Designing a nanobody against a cytochrome b5 heme-binding domain protein

The starting design is a nanobody (VHH) that sits against a cytochrome b5 heme-binding domain-containing protein from Wickerhamomyces, mainly through its CDR2 loop. The target sequence may be just one domain of that protein.

Target: MTEQETSHTTTDSSSNSNSKFTPKIPVKLNPPDFTTKFSKTELLQYNGKSPEVDYKRYIAIKNHIFDVTSNEQMYGDGKSYSVFCGYDCSRALGLSSLKKQDIVDKCGQFDDYTERQWKVLNDWYLFFEKRYNIVGVLQDDTK

Starting nanobody: DVQLVESGGGLVQPGGSLRLSCAASESPPDDALMAWYRQGPGEQRELVAVIQGYRLTLYADSVKGRFTISRDNAKNMVYLLMSNLRPEDTAVYYCNRDDKPPWGQGTQVTVSS

Co-folded model of the target and the binder:
């Protein structure tokens, strides 16, 4: 009689929720703004290079706009995350990609996402939600 | 300050593999950005891969699908597994925390037939 010898389909360790992306130094966050609306075209201005928006740096993840302006160490020119500023980064984050095509050319496309890639994207969203103010929502240009 | 020591570089033929290691003197915070950069001869230092937290990863286009960054917080180690190496991967590889100094001494990777 075989005991419960099943294939090792153990769940991945990503289900550790008690320390999932919680910053060590508490971050003071404003209440999220779910009412101010940005088009993708408007979002492009928030790339850290536009005086018209006071050089602010915004990124969109899952249709929420995060203000990352204060984190020049990560998002400043030439830094690891600078390529995301001004864009909807959902596709690139789910694919674990710094490839320009996944940030600019194919943004908003998820046809090739697997269930794992949706989980990766959701984990990135949780990471950002705990660190950056949400200053609006992304909407299509038809509104 | 955290001290970072890279190792595991060497001479390898095209198509070969190497695993680079980065030993940190202190356990980095779970939310720290750990990254590998590289600098080829006469080149600026360029980003190769990042790991944010314990498993949020991003890769430069030039290495995506060939390189894997990973992190073992219990051992204070960050790894870069490099496969299918090409001559253009020849560089000094640097480990970094939070995109800021101090930089480690680096480890040389040379891909040549």
């Amino acid at each position: 009689m075989t005991e419960q010898e099943t294939s090792h389909t153990t769940t991945d360790s990503s289900s550790n929720s008690n320390s999932k992306f919680t910053p060590k130094i508490p971050v003071k966050l404003n209440p999220p703004d779910f009412t101010t609306k940005f088009s993708k075209t408007e979002l492009l201005q928030y790339n850290g290079k536009s005086p018209e928006v006071d050089y602010k740096r915004y990124i969109a993840i899952k249709n929420h706009i995060f203000d990352v302006t204060s984190n020049e160490q990560m998002y400043g020119d030439g830094k690891s995350y600078s390529v995301f500023c001004g864009y909807d980064c959902s596709r690139a984050l789910g694919l674990s990609s710094l490839k320009k095509q996944d940030i600019v050319d194919k943004c908003g496309q998820f046809d090739d996402y697997t269930e794992r890639q949706w989980k990766v994207l959701n984990d990135w969203y949780l990471f950002f939600e705990k660190r950056y103010n949400i200053v609006g929502v992304l909407q299509d240009d038809t509104k | 300050d955290v001290q970072l020591v890279e190792s595991g570089g060497g001479l390898v033929q095209p198509g070969g593999s190497l695993r680079l290691s980065c030993a940190a003197s202190e356990s980095p915070p779970d939310d720290a950005l750990m990254a590998w950069y590289r600098q080829g001869p006469g080149e600026q230092r360029e980003l190769v891969a990042v790991i944010q937290g314990y498993r949020l990863t991003l890769y430069a286009d030039s290495v995506k699908g060939r390189f894997t960054i990973s992190r073992d917080n219990a051992k204070n180690m960050v790894y870069l597994l490099m496969s299918n190496l090409r001559p253009e991967d020849t560089a000094v590889y640097y480990c970094n925390r939070d995109d800021k100094p101090p930089w480690g001494q680096g480890t040389q990777v040379t891909v040549s037939s």

Structures and binding outcomes alike are predictions from modelled interfaces, not measurements. Numbering runs sequentially along each chain rather than by an antibody scheme.

In CDR2, Gln52, Leu56 and Leu58 meet an aromatic-rich target surface that includes Tyr81, Trp124 and Phe127, while the backbone of binder residues 57 and 59 hydrogen-bonds to the target's Ser96–Leu98 loop. In CDR1, Asp31 forms a salt bridge with target Arg131, and CDR3 reaches target Gln73 and Ser80. Each mutant is made from, and compared with, the best design so far, called the reference.

1. Problem: What does p.Gln52Arg in CDR2 do? Solution: The mutant ranks far worse and is dropped. Gln52 hydrogen-bonds to target Tyr81 and rests against target Trp124 and Phe127. With arginine, the complex cannot be modelled reliably; a longer, charged side chain probably fits poorly among these rings.

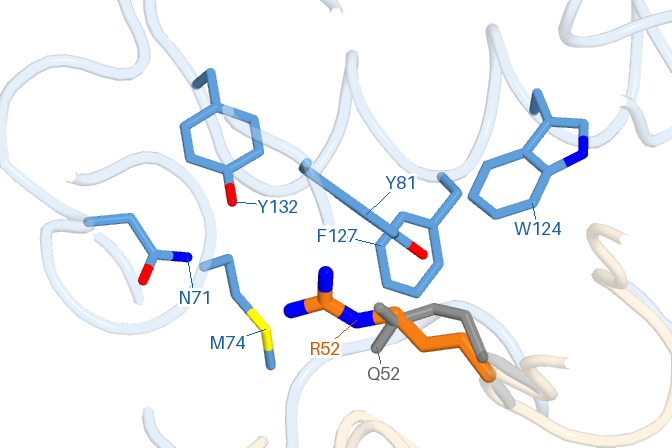
p.Gln52Arg near target Tyr81, Trp124 and Phe127, with the old side chain gray, the new one orange and target residues blue. These views use one predicted model apiece and draw its polar contacts as dashes; only those that persist from model to model count as bonds in the text.

2. Problem: How does p.Tyr54Phe in CDR2 fare? Solution: Computed binding goes up, and this mutant becomes the reference. The substitution removes only a hydroxyl group. Neither ring touches the target consistently, so the contacts do not explain the gain.

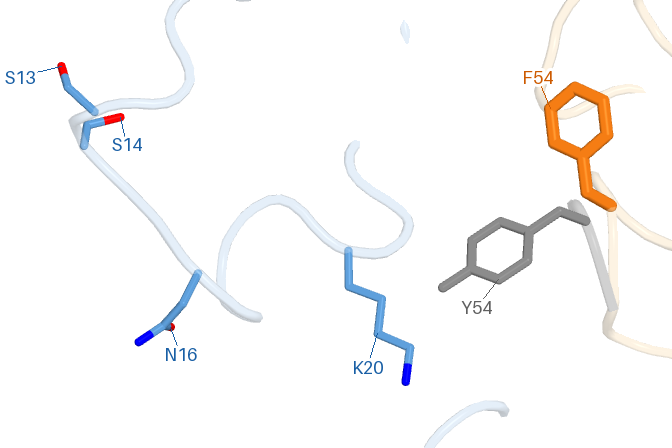
p.Tyr54Phe with target Ser13, Ser14, Asn16 and Lys20.

3. Problem: What follows from p.Asp31Asn + p.Tyr59Lys, in CDR1 and CDR2? Solution: The pair is predicted to diminish binding greatly and is not kept. No dependable pose emerges. Neutral asparagine cannot replace Asp31's salt bridge to target Arg131, and lysine puts a charge where the backbone pairs with target Ser96 and Leu98. Either could be responsible.

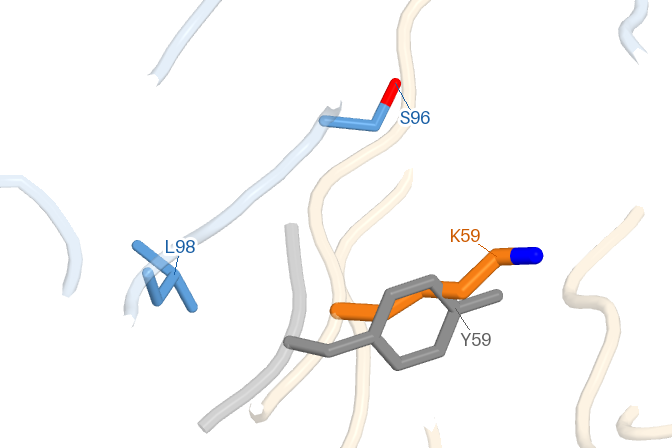
p.Tyr59Lys beside target Ser96 and Leu98.

4. Problem: What about p.Tyr59Met alone? Solution: The modelled interaction gets weaker, so Tyr59 stays. Methionine keeps the same backbone hydrogen bonds to target Ser96 and Leu98, leaving the loss unexplained by contacts. The aromatic ring may help support this stretch of the binder.

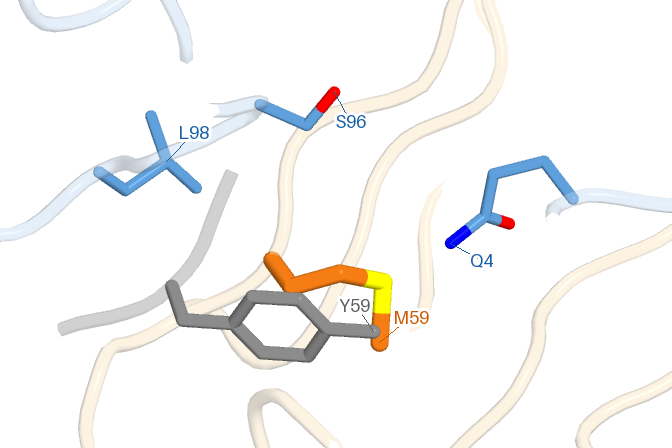
p.Tyr59Met with target Gln4, Ser96 and Leu98.

5. Problem: And p.Tyr59Ser? Solution: Computed binding goes down sharply, and the reference holds. The backbone bonds again survive, and binder Leu58 even gains contact with target Ser97. Since small serine costs more than methionine, bulk at position 59 may matter indirectly.

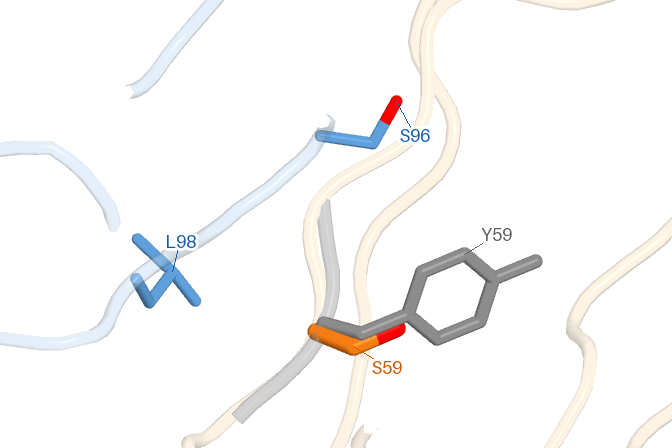
p.Tyr59Ser beside target Ser96 and Leu98.

6. Problem: How does p.Asp31Glu + p.Leu58His, in CDR1 and CDR2, compare? Solution: It ranks far worse and is set aside, with no trustworthy placement on the target. Leu58 normally nestles among target Tyr81, Phe84, Leu93, Leu98 and Trp124, a greasy site that probably disfavors polar histidine. Glutamate keeps Asp31's charge but changes its reach, and the two effects cannot be separated.

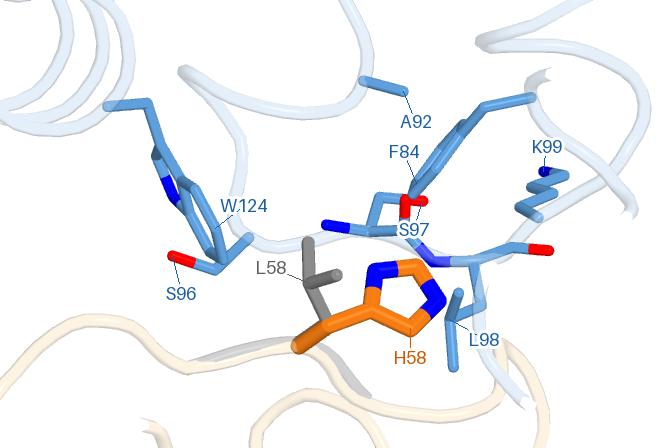
p.Leu58His, laid onto the earlier design's pose, near target Phe84, Leu98 and Trp124.

7. Problem: What happens with p.Leu33Glu + p.Leu56Met + p.Leu58Asp + p.Asp98Asn, spanning all three CDRs? Solution: The modelled interaction gets much weaker, and none is kept. The binding pose becomes uncertain. Leu33 had touched target Met74 and Tyr81, and Leu58 had filled the hydrophobic site. Burying acids at these positions is plausibly costly, though the changes at 56 and 98 may contribute.

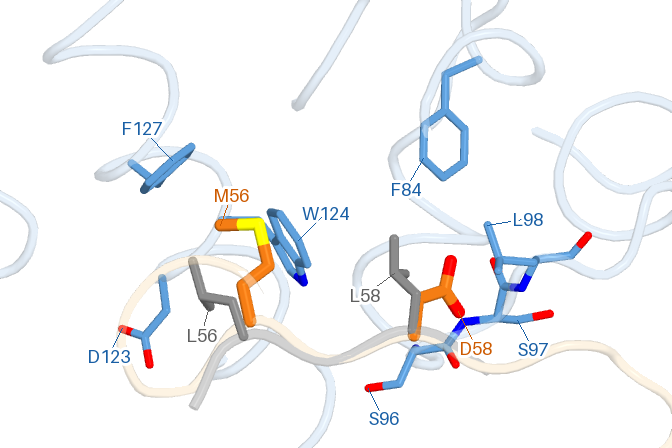
p.Leu58Asp and p.Leu56Met, laid onto the earlier design's pose, near target Phe84, Leu98, Trp124 and Phe127.

8. Problem: Does p.Pro101Asp in CDR3 change anything? Solution: Computed binding is essentially level, and Pro101 stays. Neither residue makes a lasting target contact, which likely explains why the added charge matters so little.

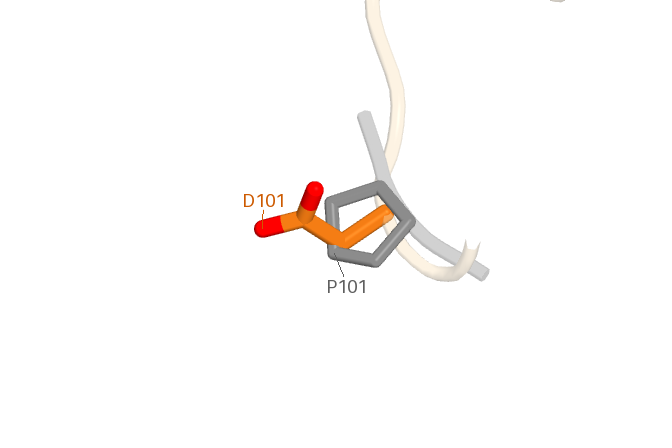
p.Pro101Asp, with no target residue close enough to be drawn.

9. Problem: What is the effect of p.Leu33Met + p.Arg55Tyr, in CDR1 and CDR2? Solution: The pair is predicted to boost binding and becomes the reference. Arg55 had been close to the like charges of target Lys20 and Lys119, whereas neutral Tyr55 lies against Lys20. Met33 keeps target Met74 but gives up Tyr81, which binder Val50 now touches. Relief of repulsion is a plausible cause, though neither substitution is tested alone.

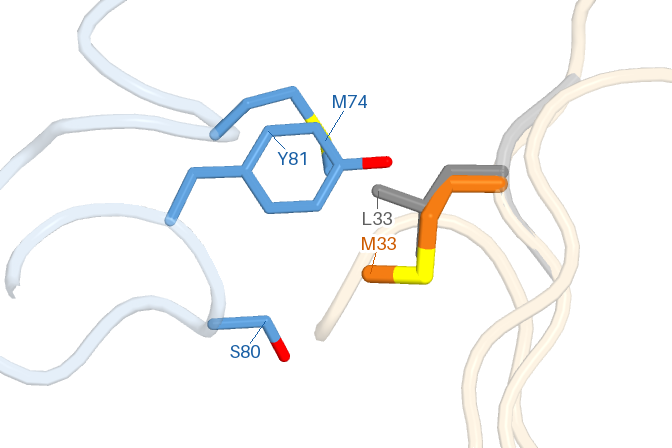
p.Leu33Met with target Met74, Ser80 and Tyr81.

10. Problem: How does p.Asp99Asn in CDR3 fare? Solution: It ranks worse, so the reference is unchanged. Asp99 hydrogen-bonds to both the backbone and side chain of target Ser80, and through its own backbone to target Lys79. Here Asn99 trades these for a backbone bond to target Gln73, apparently a poor exchange.

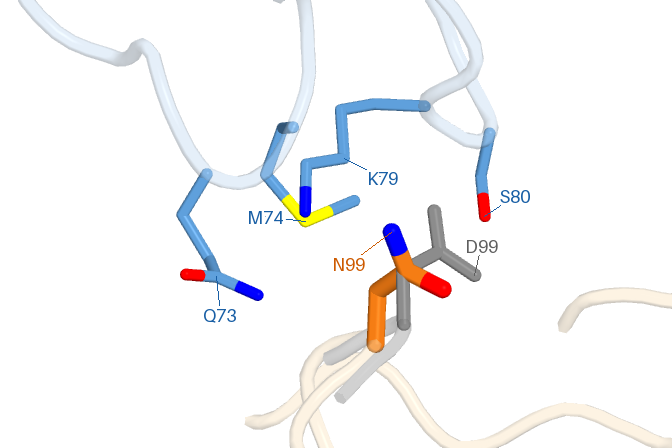
p.Asp99Asn with target Gln73, Met74, Lys79 and Ser80.

11. Problem: What does p.Leu56Val + p.Asp99Glu, in CDR2 and CDR3, do? Solution: Computed binding drops steeply, and both are discarded. The shorter Val56 no longer reaches target Phe127, while Glu99 still bonds to target Ser80 but loses Lys79. The pose shifts: CDR1 gains contact with target Pro23 and Lys24, but binder Tyr37, Gln52 and Asp98 lose hydrogen bonds to target Ser80, Tyr81 and Gln73, respectively. Either change in length might disturb the fit.

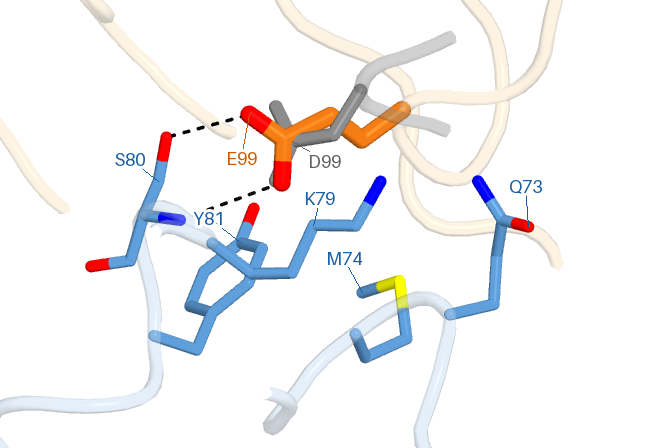
p.Asp99Glu with target Gln73, Lys79, Ser80 and Tyr81.

12. Problem: What comes of p.Asp31Trp in CDR1? Solution: The modelled interaction gets weaker, and Asp31 is retained. Tryptophan spreads over target Lys20, Phe21, Phe127 and Arg131 but cannot form the salt bridge to Arg131. The charge pair seems worth more than the broader contact.

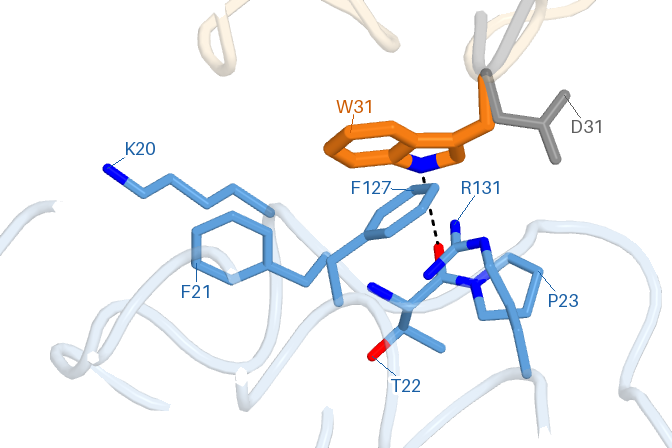
p.Asp31Trp among target Lys20, Phe21, Phe127 and Arg131.

13. Problem: What about its neighbor, with p.Asp30Ser? Solution: The mutant ranks about the same and is not adopted. Asp30's salt bridge to target Lys24 disappears, and serine only grazes that lysine. Binder Pro29 and Asp31 pick up contacts with Lys24, which may offset the loss.

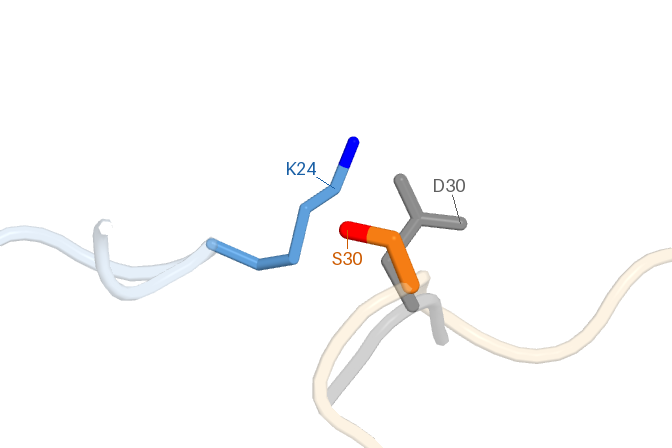
p.Asp30Ser beside target Lys24.

14. Problem: How does p.Gln52Arg + p.Leu56Phe + p.Tyr59Trp + p.Asp98Ile, in CDR2 and CDR3, compare? Solution: The set is predicted to diminish binding severely and is dropped. Its position on the target is unresolved. Arg52 had this effect by itself in the first mutant and may suffice here, so little can be learned about the larger rings at 56 and 59 or about Ile98.

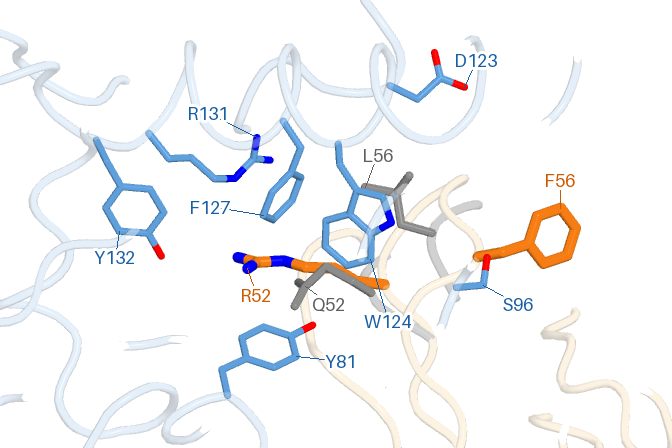
p.Leu56Phe and p.Gln52Arg, laid onto the earlier design's pose, near target Tyr81, Trp124 and Phe127.

15. Problem: What follows from p.Tyr55Met + p.Leu56Gln + p.Leu58Ile + p.Asp98Ala, in the same two loops? Solution: It ranks far worse, and the reference stands. No convincing complex forms in the model. Gln56 brings a polar amide where leucine met target Phe21, Trp124 and Phe127, and Ile58 changes the branching beside target Phe84 and Leu98. Both are plausible liabilities, but no substitution is isolated.

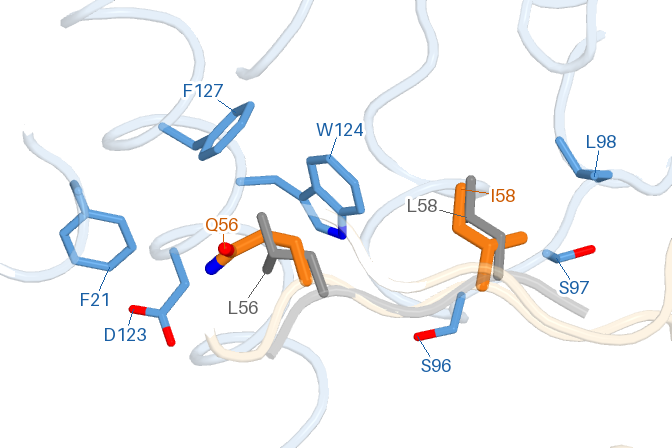
p.Leu58Ile and p.Leu56Gln near target Phe21, Leu98, Trp124 and Phe127.

16. Problem: What happens with p.Pro28Ala + p.Met34Phe + p.Phe54Arg + p.Asp99Asn, across all three CDRs? Solution: The modelled interaction gets stronger, making this the reference. Positions 28, 34 and 54 have no regular target contact before or after. Asn99 now hydrogen-bonds to target Ser80 and the backbone of Gln73 and leans on Lys79, although binder Tyr37 loses its bond to Ser80. Because Asn99 alone ranked worse, its partners may reposition the loops or help independently.

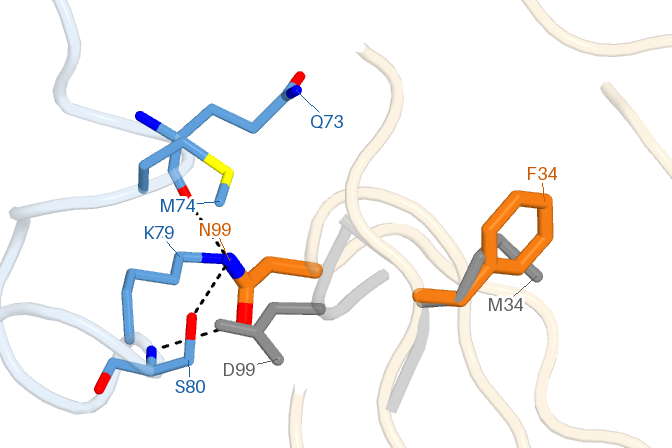
p.Asp99Asn and p.Met34Phe, with target Gln73, Met74, Lys79 and Ser80.

17. Problem: What does p.Tyr55Glu + p.Leu58Val in CDR2 do? Solution: Computed binding goes down, so neither is carried forward. Glu55 forms a salt bridge with target Lys20 but approaches the like charge of target Asp123. Val58 keeps target Ser96 and Leu98 but loses Tyr81, Phe84 and Trp124, and binder Asn99 loses its bond to the target's Ser80 backbone. An underfilled hydrophobic site and repulsion may both contribute.

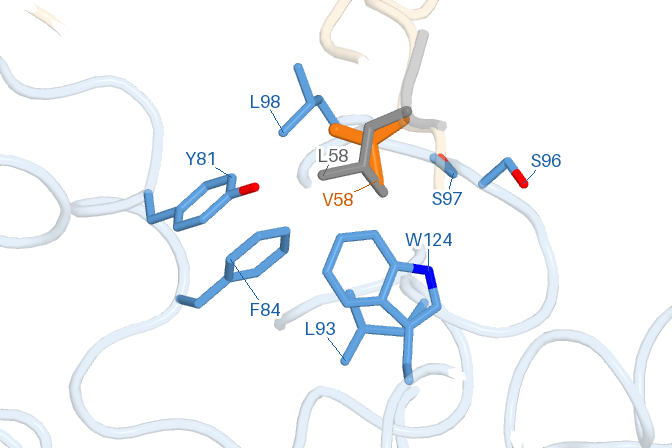
p.Leu58Val with target Tyr81, Phe84, Leu98 and Trp124.

18. Problem: How does p.Asp31Glu + p.Val50His + p.Gln52Ile + p.Asp98Val, across all three CDRs, fare? Solution: The mutant ranks far worse and is not kept. Glu31 leaves target Arg131 for Pro23 and the Lys24 backbone. Ile52 still touches target Trp124 and Phe127 but loses the hydrogen bond to Tyr81, which His50 now supplies. Val98 exchanges a backbone bond to target Gln73 for contact with Met74. The new contacts seemingly fail to repay the losses, though no single cause can be assigned.

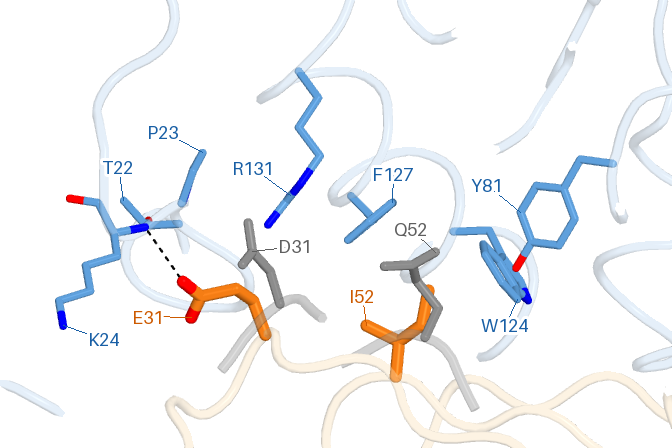
p.Asp31Glu and p.Gln52Ile with target Pro23, Lys24, Tyr81, Trp124, Phe127 and Arg131.

The best design overall is mutant 16, which ranks far better than the start and has a confidently predicted interface. Relative to the start, it carries p.Pro28Ala + p.Leu33Met + p.Met34Phe + p.Tyr54Arg + p.Arg55Tyr + p.Asp99Asn.

Final nanobody: DVQLVESGGGLVQPGGSLRLSCAASESAPDDAMFAWYRQGPGEQRELVAVIQGRYLTLYADSVKGRFTISRDNAKNMVYLLMSNLRPEDTAVYYCNRDNKPPWGQGTQVTVSS

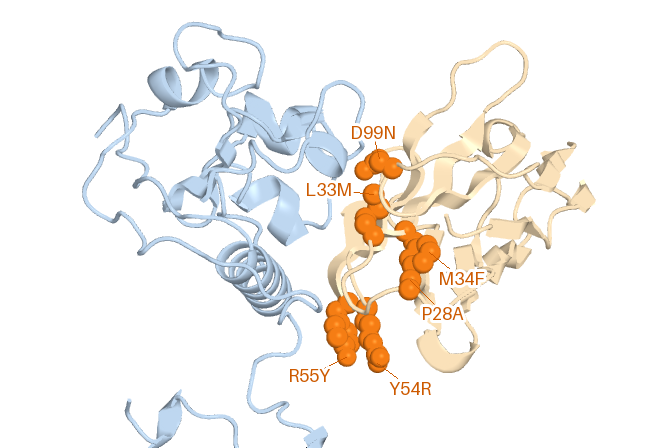
The whole final complex, with the target pale blue, the binder pale orange and side chains that differ from the start as orange spheres.

For this target, the predictions favor a CDR2 that fits the aromatic surface closely: leucines at 56 and 58, and a neutral Gln52 bonded to target Tyr81. They favor tyrosine at 59, even though its contacts run through the backbone, and a short acid at 31 to pair with target Arg131. Position 55, near both target Lys20 and Asp123, appears to suit a neutral ring, and position 33 a hydrophobic side chain against target Met74. Position 99 does best when bonded to target Ser80, with aspartate or asparagine depending on the rest of the binder.

The predictions argue against arginine at 52, methionine or serine at 59, and trading the Arg131 salt bridge for bulk. Shorter or polar residues at 56 and 58 also look unfavorable, though they appear only in combinations. Positions 30 and 101 tolerate the substitutions tried, and changes without a direct contact, as at 54, can still move predicted binding.